Mutations in a minibinder against a bacterial DUF1801 domain-containing protein

The target is a bacterial DUF1801 domain-containing protein.

Target sequence: MPKAKFGTFDDLLQITEEAVRPIAIALRETVFKVDQNACEVVRLGDRAATYGVGPRKMLDGYAYILPYKGWVNLGFYQGIDLADPKELLEGTGAKMRHVKIRSVDDAKRSDVQALIKAALTRRKETVRS

Starting binder sequence: MKKKDALYEMLIFLDENEELIDGDDPDFRIFAHGEMGDDLDVEKLYKAFMKLVKKYKLKTDEKVKEYYKVFEQ

Co-folded model of the target and the binder:
């Protein structure tokens, strides 16, 4: 039987812990505040919403929203390339890094917005240049 | 090439073949979440990748086969 791989952001919220849903919603609003043209692909197979300059995950994506128990990972596909003066980024992968967002207020912080903006800029540079 | 660099390229390969793979496959979920997590276990993720290639008969090319050599050294 085929399994649903894609869905809506509401579909992602339905599999997200209730206490975490407001954080995920606030992060989504922050992404669109920074990039009104974000290409959102909700990948239920990953249990994440992805944001890119186009629909491809690894080639177009600059950020993802991945809910956990008690927090949300705001991740960046090219995270190792991002300036991180407040040392918010975590992770040990080749390029991917994330910030653990534990409150709605944290999701709206200017340093979080700056990371999203930097990620968008970096992806635009690598996709076209 | 480091093992985690090879895994990154393997992620791109899986993305290109996404429509062939069941979204609920436990090896796919382990692979996708491992790359997004705090602690990357490169050997576990490589094994999950190889299981996916075999299970779904994914057509690997010479580029992907060179990534295998990184883990088989």
């Amino acid at each position: 039987m085929p399994k649903a791989k894609f869905g809506t952001f509401d579909d992602l919220l339905q599999i997200t812990e209730e206490a975490v849903r407001p954080i995920a919603i606030a992060l989504r609003e922050t992404v669109f505040k920074v990039d009104q043209n974000a290409c959102e692909v909700v990948r239920l197979g990953d249990r994440a919403a992805t944001y890119g300059v186009g629909p491809r995950k690894m080639l177009d994506g600059y950020a993802y929203i991945l809910p956990y128990k008690g927090w949300v990972n705001l991740g960046f596909y090219q995270g190792i390339d991002l300036a991180d003066p407040k040392e918010l980024l975590e992770g040990t992968g080749a390029k991917m890094r994330h910030v653990k967002i534990r409150s709605v207020d944290d999701a709206k912080r200017s340093d979080v917005q700056a990371l999203i903006k930097a990620a968008l800029t970096r992806r635009k540079e690598t996709v076209r240049s | 090439m480091k093992k985690k660099d090879a895994l990154y390229e393997m992620l791109i390969f899986l993305d290109e073949n996404e429509e062939l793979i069941d979204g609920d496959d436990p090896d796919f979920r382990i692979f996708a979440h491992g790359e997004m997590g705090d602690d990357l276990d490169v050997e576990k993720l490589y094994k999950a990748f190889m299981k996916l290639v075999k299970k779904y008969k994914l057509k690997t090319d010479e580029k992907v086969k060179e990534y295998y050599k990184v883990f088989e050294q």

All structures and effects on binding described here are computed predictions, not measurements.

1. F28Y + R29Q, in binder helix 2, is expected to leave binding about the same. Y28 gains hydrogen bonds to target D46 and K57, which phenylalanine, lacking a hydroxyl, cannot make. Q29 removes a positive charge near target R47 and hydrogen-bonds to the backbone of target G45. Losses elsewhere, including the contact between binder E35 and target M96, may offset these gains. The starting design remains the baseline, the best design so far and the parent of the next mutant.

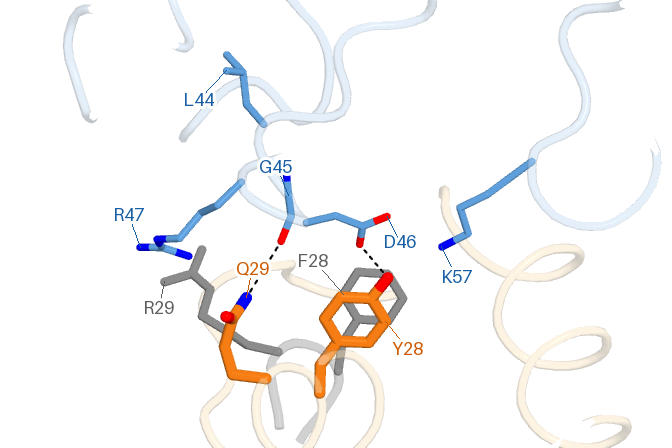
F28Y + R29Q, with old side chains in gray, new ones in orange and target residues, including G45, D46, R47 and K57, in blue. The close-ups each come from a single predicted structure, whose polar contacts are dashed; a bond that most other predictions lack is treated as absent in the text.

2. For Y8F + G23E, no real change is predicted. In helix 1, F8 keeps the tyrosine's contacts with target M58, A94 and K95, suggesting that the hydroxyl is dispensable. Loop residue E23 rests against target K5 and G45, which the glycine only grazes. Neither mutation is kept.

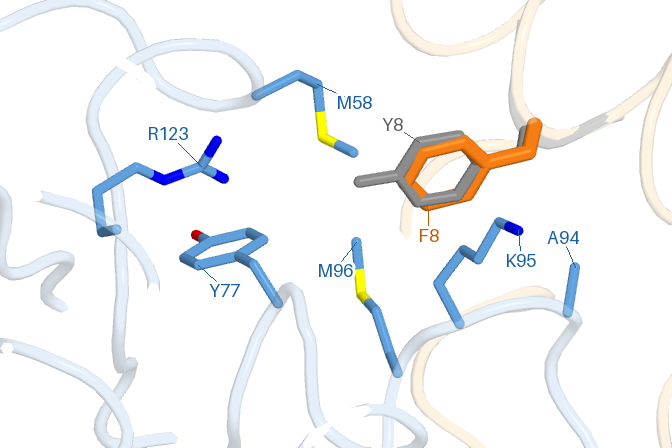
Y8F beside target M58, A94, K95 and M96.

3. G23Y + H33W is also expected to be neutral. Y23 lies against target A4, K5 and G45. In helix 2, W33 preserves the histidine's hydrogen bond to the backbone of target D46 and its contact with target R47. Added contact at binder position 23 again brings no net benefit, and the baseline stands.

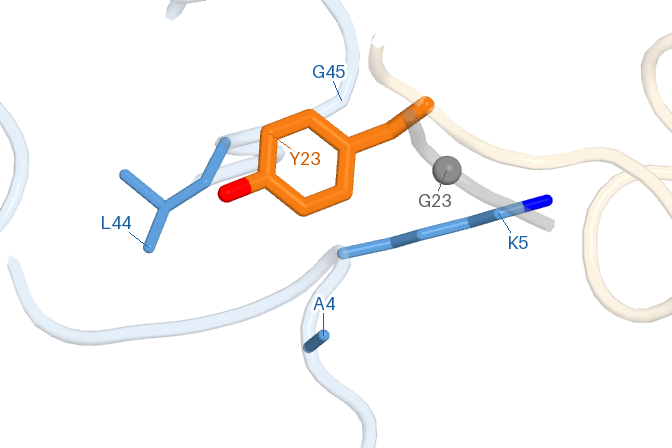
G23Y with target A4, K5, L44 and G45.

4. The helix 2 mutant H33K + M36Y is expected to hurt binding. In the baseline, H33 sits against target D46 and R47, and binder M36 against target Y64 and L66. The mutant cannot be placed reliably, so its contacts are unknown. Lysine may be repelled by target R47, or a rigid tyrosine may fit poorly where methionine can bend. Both mutations are dropped.

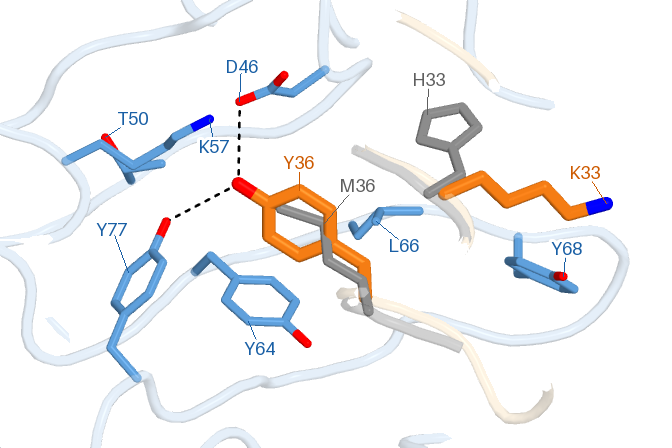
H33K + M36Y among target D46, Y64, L66 and Y68.

5. I12F, in helix 1, is expected to help. The isoleucine contacts target M58 alone, whereas the phenylalanine also reaches target L59, and binder L40 gains a contact with target T92. The larger ring plausibly covers more of the hydrophobic surface around the methionine. This mutant becomes the baseline.

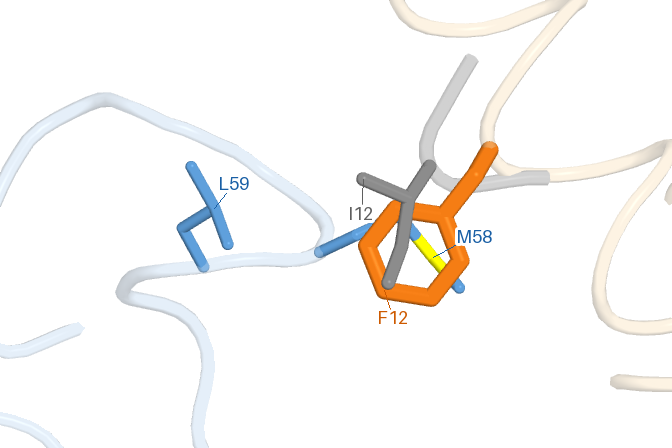
I12F next to target M58 and L59.

6. The loop mutation D38Y is expected to hurt severely. Although close to the like charge of target E90, the aspartate forms a hydrogen bond with target H98 and a salt bridge with target K100. With tyrosine, no dependable binding arrangement emerges. This site probably needs a compact, negatively charged side chain, and D38 stays.

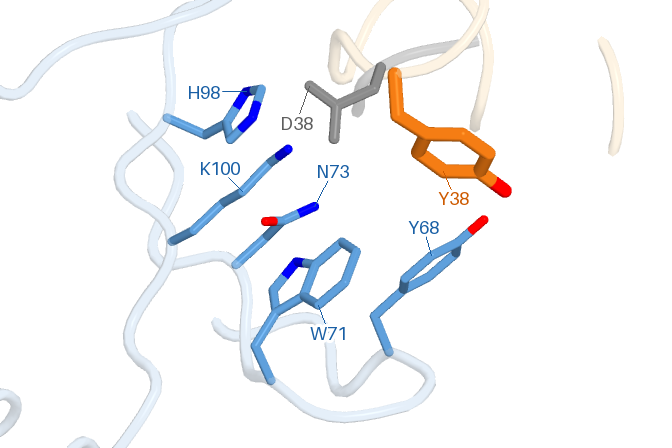
D38Y near target W71, N73, H98 and K100.

7. Together, R29Q + H33R are expected to help. Q29 relieves the like-charge pairing with target R47 and only brushes target G45. R33 keeps the hydrogen bond to the backbone of target D46 but brings its own positive charge near target R47, so charge relief is an incomplete explanation. Binder M36 also gains a backbone hydrogen bond to target N73. Neither mutation can be credited alone, and both join I12F in the baseline.

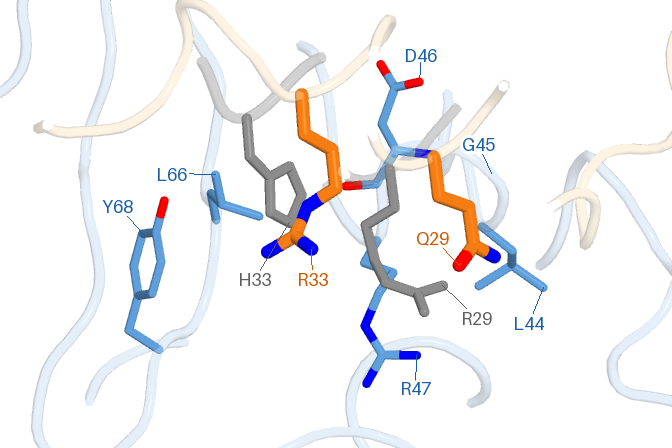
R29Q + H33R with target G45, D46, R47 and L66.

8. F12V + F28Y + R33H + E35M is expected to help as a set. V12 retains target M58 but loses target L59, while Y28 hydrogen-bonds to target D46 and K57. The restored H33 contacts target D46, R47 and L66 without arginine's full charge. M35 gives up the glutamate's hydrogen bonds to the backbone of target A94, K95 and M96 but stays against target M96. Binder L11 now reaches that methionine too, and binder K4 engages target T92. A more hydrophobic cluster may contribute, though individual effects are unresolved. All four mutations are carried forward.

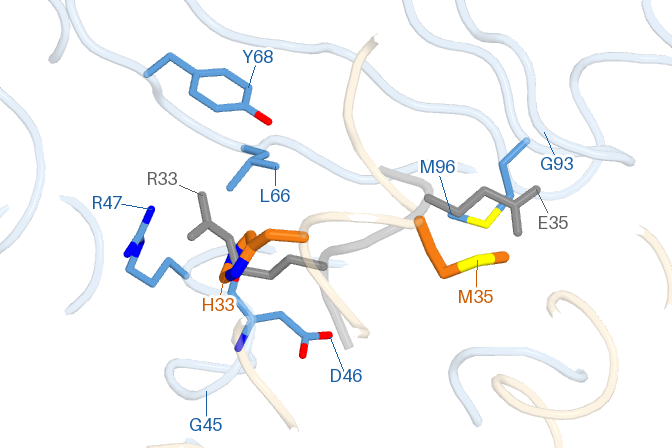
R33H + E35M alongside target D46, R47, L66 and M96.

9. D15L, in helix 1, is expected to hurt greatly. The aspartate lies against target K57 and M58 and accepts hydrogen bonds from their backbone. Leucine has a similar shape but cannot accept these bonds, and the mutant has no reliably modelled position on the target. The carboxylate therefore appears to anchor the helix, and D15 is retained.

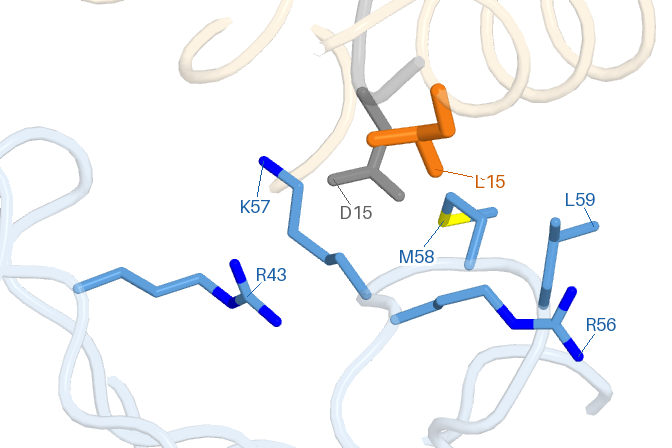
D15L beside target R43, K57 and M58.

10. D5W + Y8W + L11V + D24Q is expected to hurt substantially. In helix 1, W5 adds contact with target A94 and K95, and W8 keeps the tyrosine's partners. In the following loop, Q24 hydrogen-bonds to the backbone of target A4. However, the shorter V11 loses target M96, and binder V12 loses target M58. Looser packing around these methionines may outweigh the additions, though no single mutation can be blamed. The baseline is unchanged.

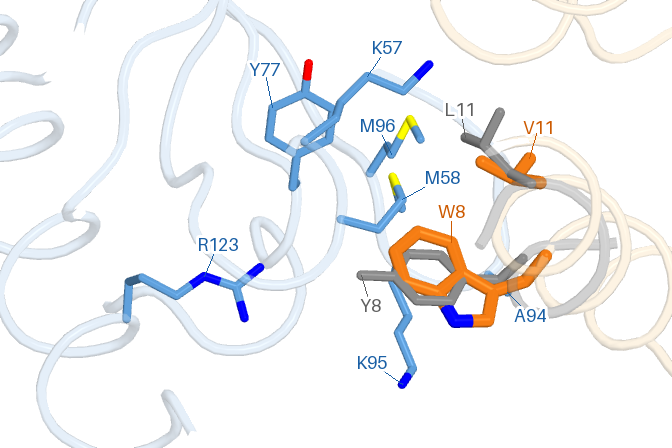
Y8W + L11V with target M58, A94, K95 and M96.

11. With E19Y + Q29L + M36K + G37Y, the mutations are expected to hurt binding badly. In the baseline, Q29 hydrogen-bonds to the backbone of target G45, binder M36 rests on target Y64 and L66, and binder E19 and G37 make only marginal contact. The mutant's placement is too uncertain to assign contacts. Possible causes include the loss of glutamine's polar group, a lysine charge on a hydrophobic surface and crowding at the loop glycine. None is kept.

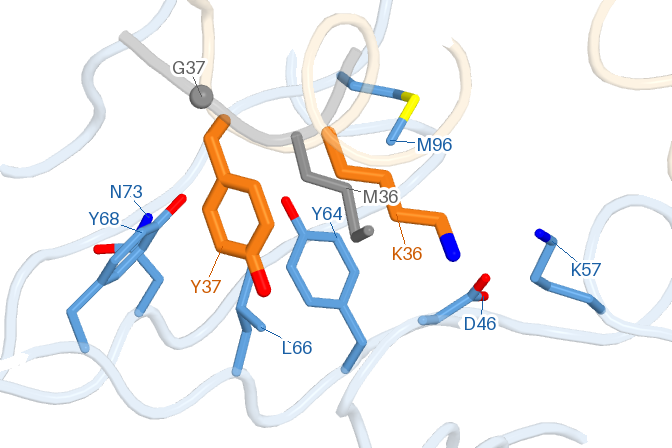
M36K + G37Y, with the mutant laid onto the earlier design's pose, near target Y64, L66, Y68 and N73.

12. E19D is expected to make little difference. At this end of helix 1, both glutamate and aspartate only skim target K5, so shortening the side chain while keeping its charge alters little. The baseline keeps E19.

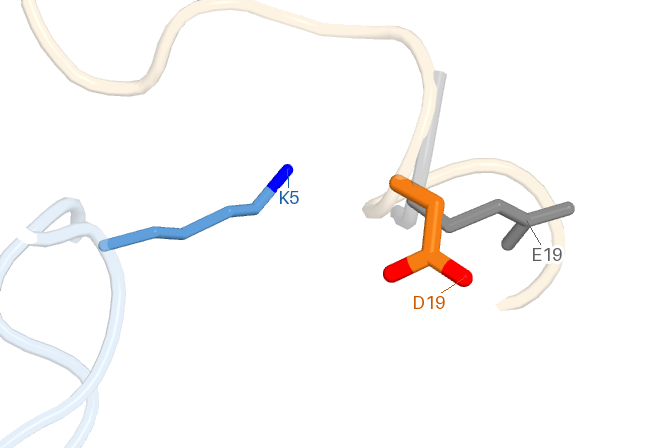
E19D and target K5.

13. V12M + E19W is expected to hurt markedly. M12 contacts target M58 as the valine does, and W19 finds no stable partner. Elsewhere, binder M35 loses target M96, and binder L40 loses its backbone hydrogen bond to target T92. The contacts at the mutated positions do not explain so large an effect. The mutant is discarded.

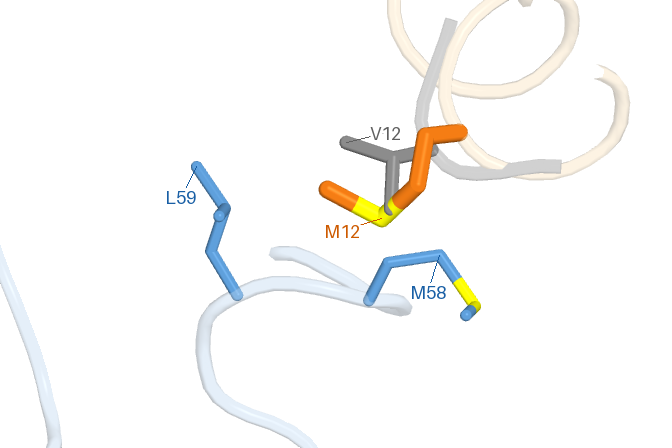
V12M next to target M58 and L59.

14. The helix 1 pair Y8D + V12A is expected to hurt sharply. The tyrosine lies across target M58, K95 and M96, which D8 scarcely reaches. A12 still touches target M58, but binder H33 loses target L66 and binder M35 loses target M96. Reduced hydrophobic cover is a likely cause, although the two mutations are not separated. The baseline holds.

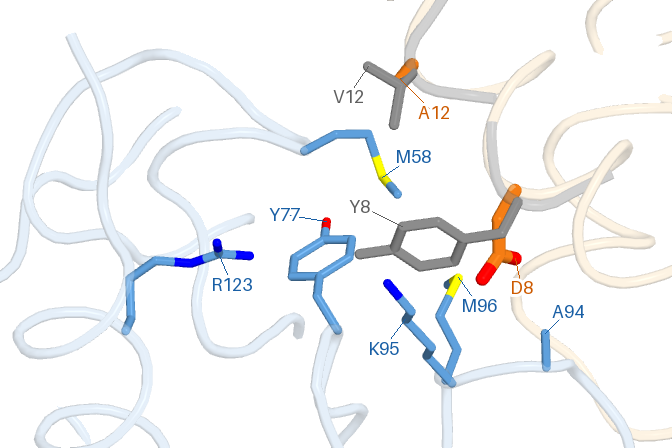
Y8D + V12A among target M58, A94, K95 and M96.

15. E18W + Y68I is expected to help. In helix 1, the glutamate forms a salt bridge with target R43, touches target F6 and makes a backbone hydrogen bond to target K5. W18 instead spreads across target K5, F6, R43 and G45, while binder D15 takes up a salt bridge with target R43. Binder position 68, in helix 4, has no persistent target contact before or after. The broad tryptophan ring is thus the likelier contributor, though it is not tested alone. Both mutations enter the baseline.

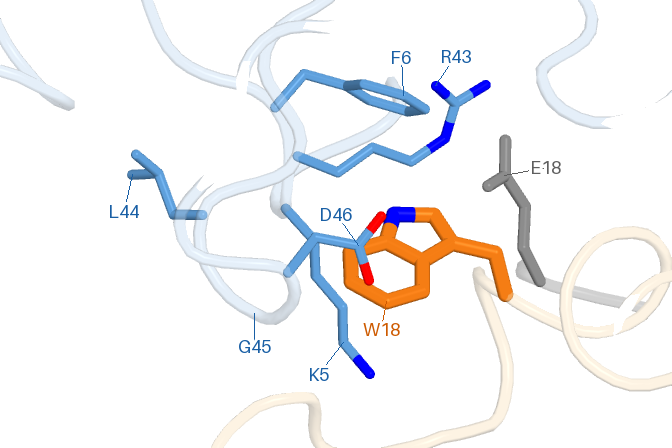
E18W with target K5, F6, R43 and G45.

16. M36H + G37Y is expected to hurt by a wide margin. H36 touches target Y64, L66 and M96 but lacks the methionine's contact with target D46 and backbone hydrogen bond to target Y64. Y37 leans on target Y68, which the glycine hardly meets. Meanwhile, binder K4 loses target G93 and A94, and binder L11 loses target M96. Rings at the end of helix 2 may shift the binder enough to loosen helix 1. Neither mutation is adopted.

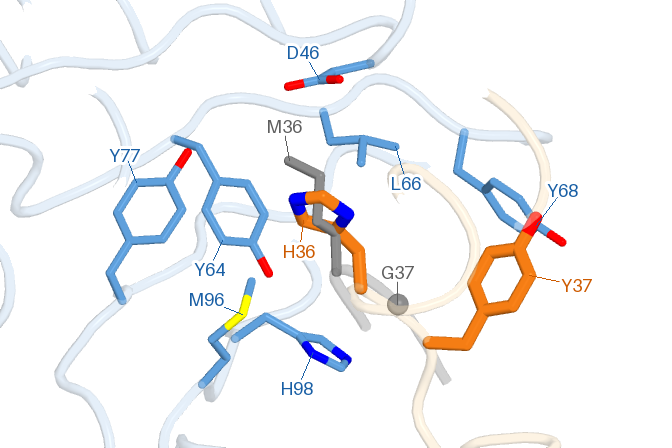
M36H + G37Y beside target Y64, L66, Y68 and M96.

The best design overall is mutant 15, which differs from the start by I12V + E18W + F28Y + R29Q + E35M + Y68I. It is predicted to bind far better than the starting design, and its interface is modelled with confidence.

Final binder sequence: MKKKDALYEMLVFLDENWELIDGDDPDYQIFAHGMMGDDLDVEKLYKAFMKLVKKYKLKTDEKVKEYIKVFEQ

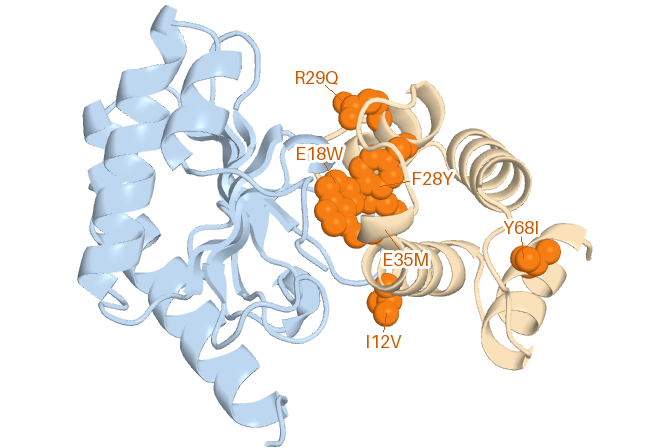
The whole final complex, with the target in pale blue, the binder in pale orange and side chains that differ from the start as orange spheres.

The predictions most clearly favor keeping two aspartates, since a single mutation at either is expected to be very damaging. Binder D15 sits against target K57 and M58 and pairs with target R43, while binder D38 engages target H98 and K100.

They also favor hydrophobic cover for target M58 and M96, supplied by an aromatic ring at binder position 8, leucine at 11, a nonpolar residue at 12 and methionine at 35. At position 12, phenylalanine is preferred to isoleucine, while valine is supported only in combination. Methionine at binder position 36, against target Y64, and glycine at 37 appear worth preserving, as every mutant replacing them fares worse, always with other changes present.

Around target G45 and D46, the favored design offers uncharged hydrogen-bonding side chains, binder Y28, Q29 and H33. Nearby, binder W18 lays a broad ring over target K5, F6 and R43. These preferences also rest on combined mutations.

The predictions argue against swapping either anchoring aspartate for a hydrophobic or aromatic residue, stripping the nonpolar face of helix 1, or placing rings or charge at binder positions 36 and 37. Extra bulk at peripheral binder positions 5, 19 and 23 shows no predicted benefit in the combinations tried, even where it adds contact.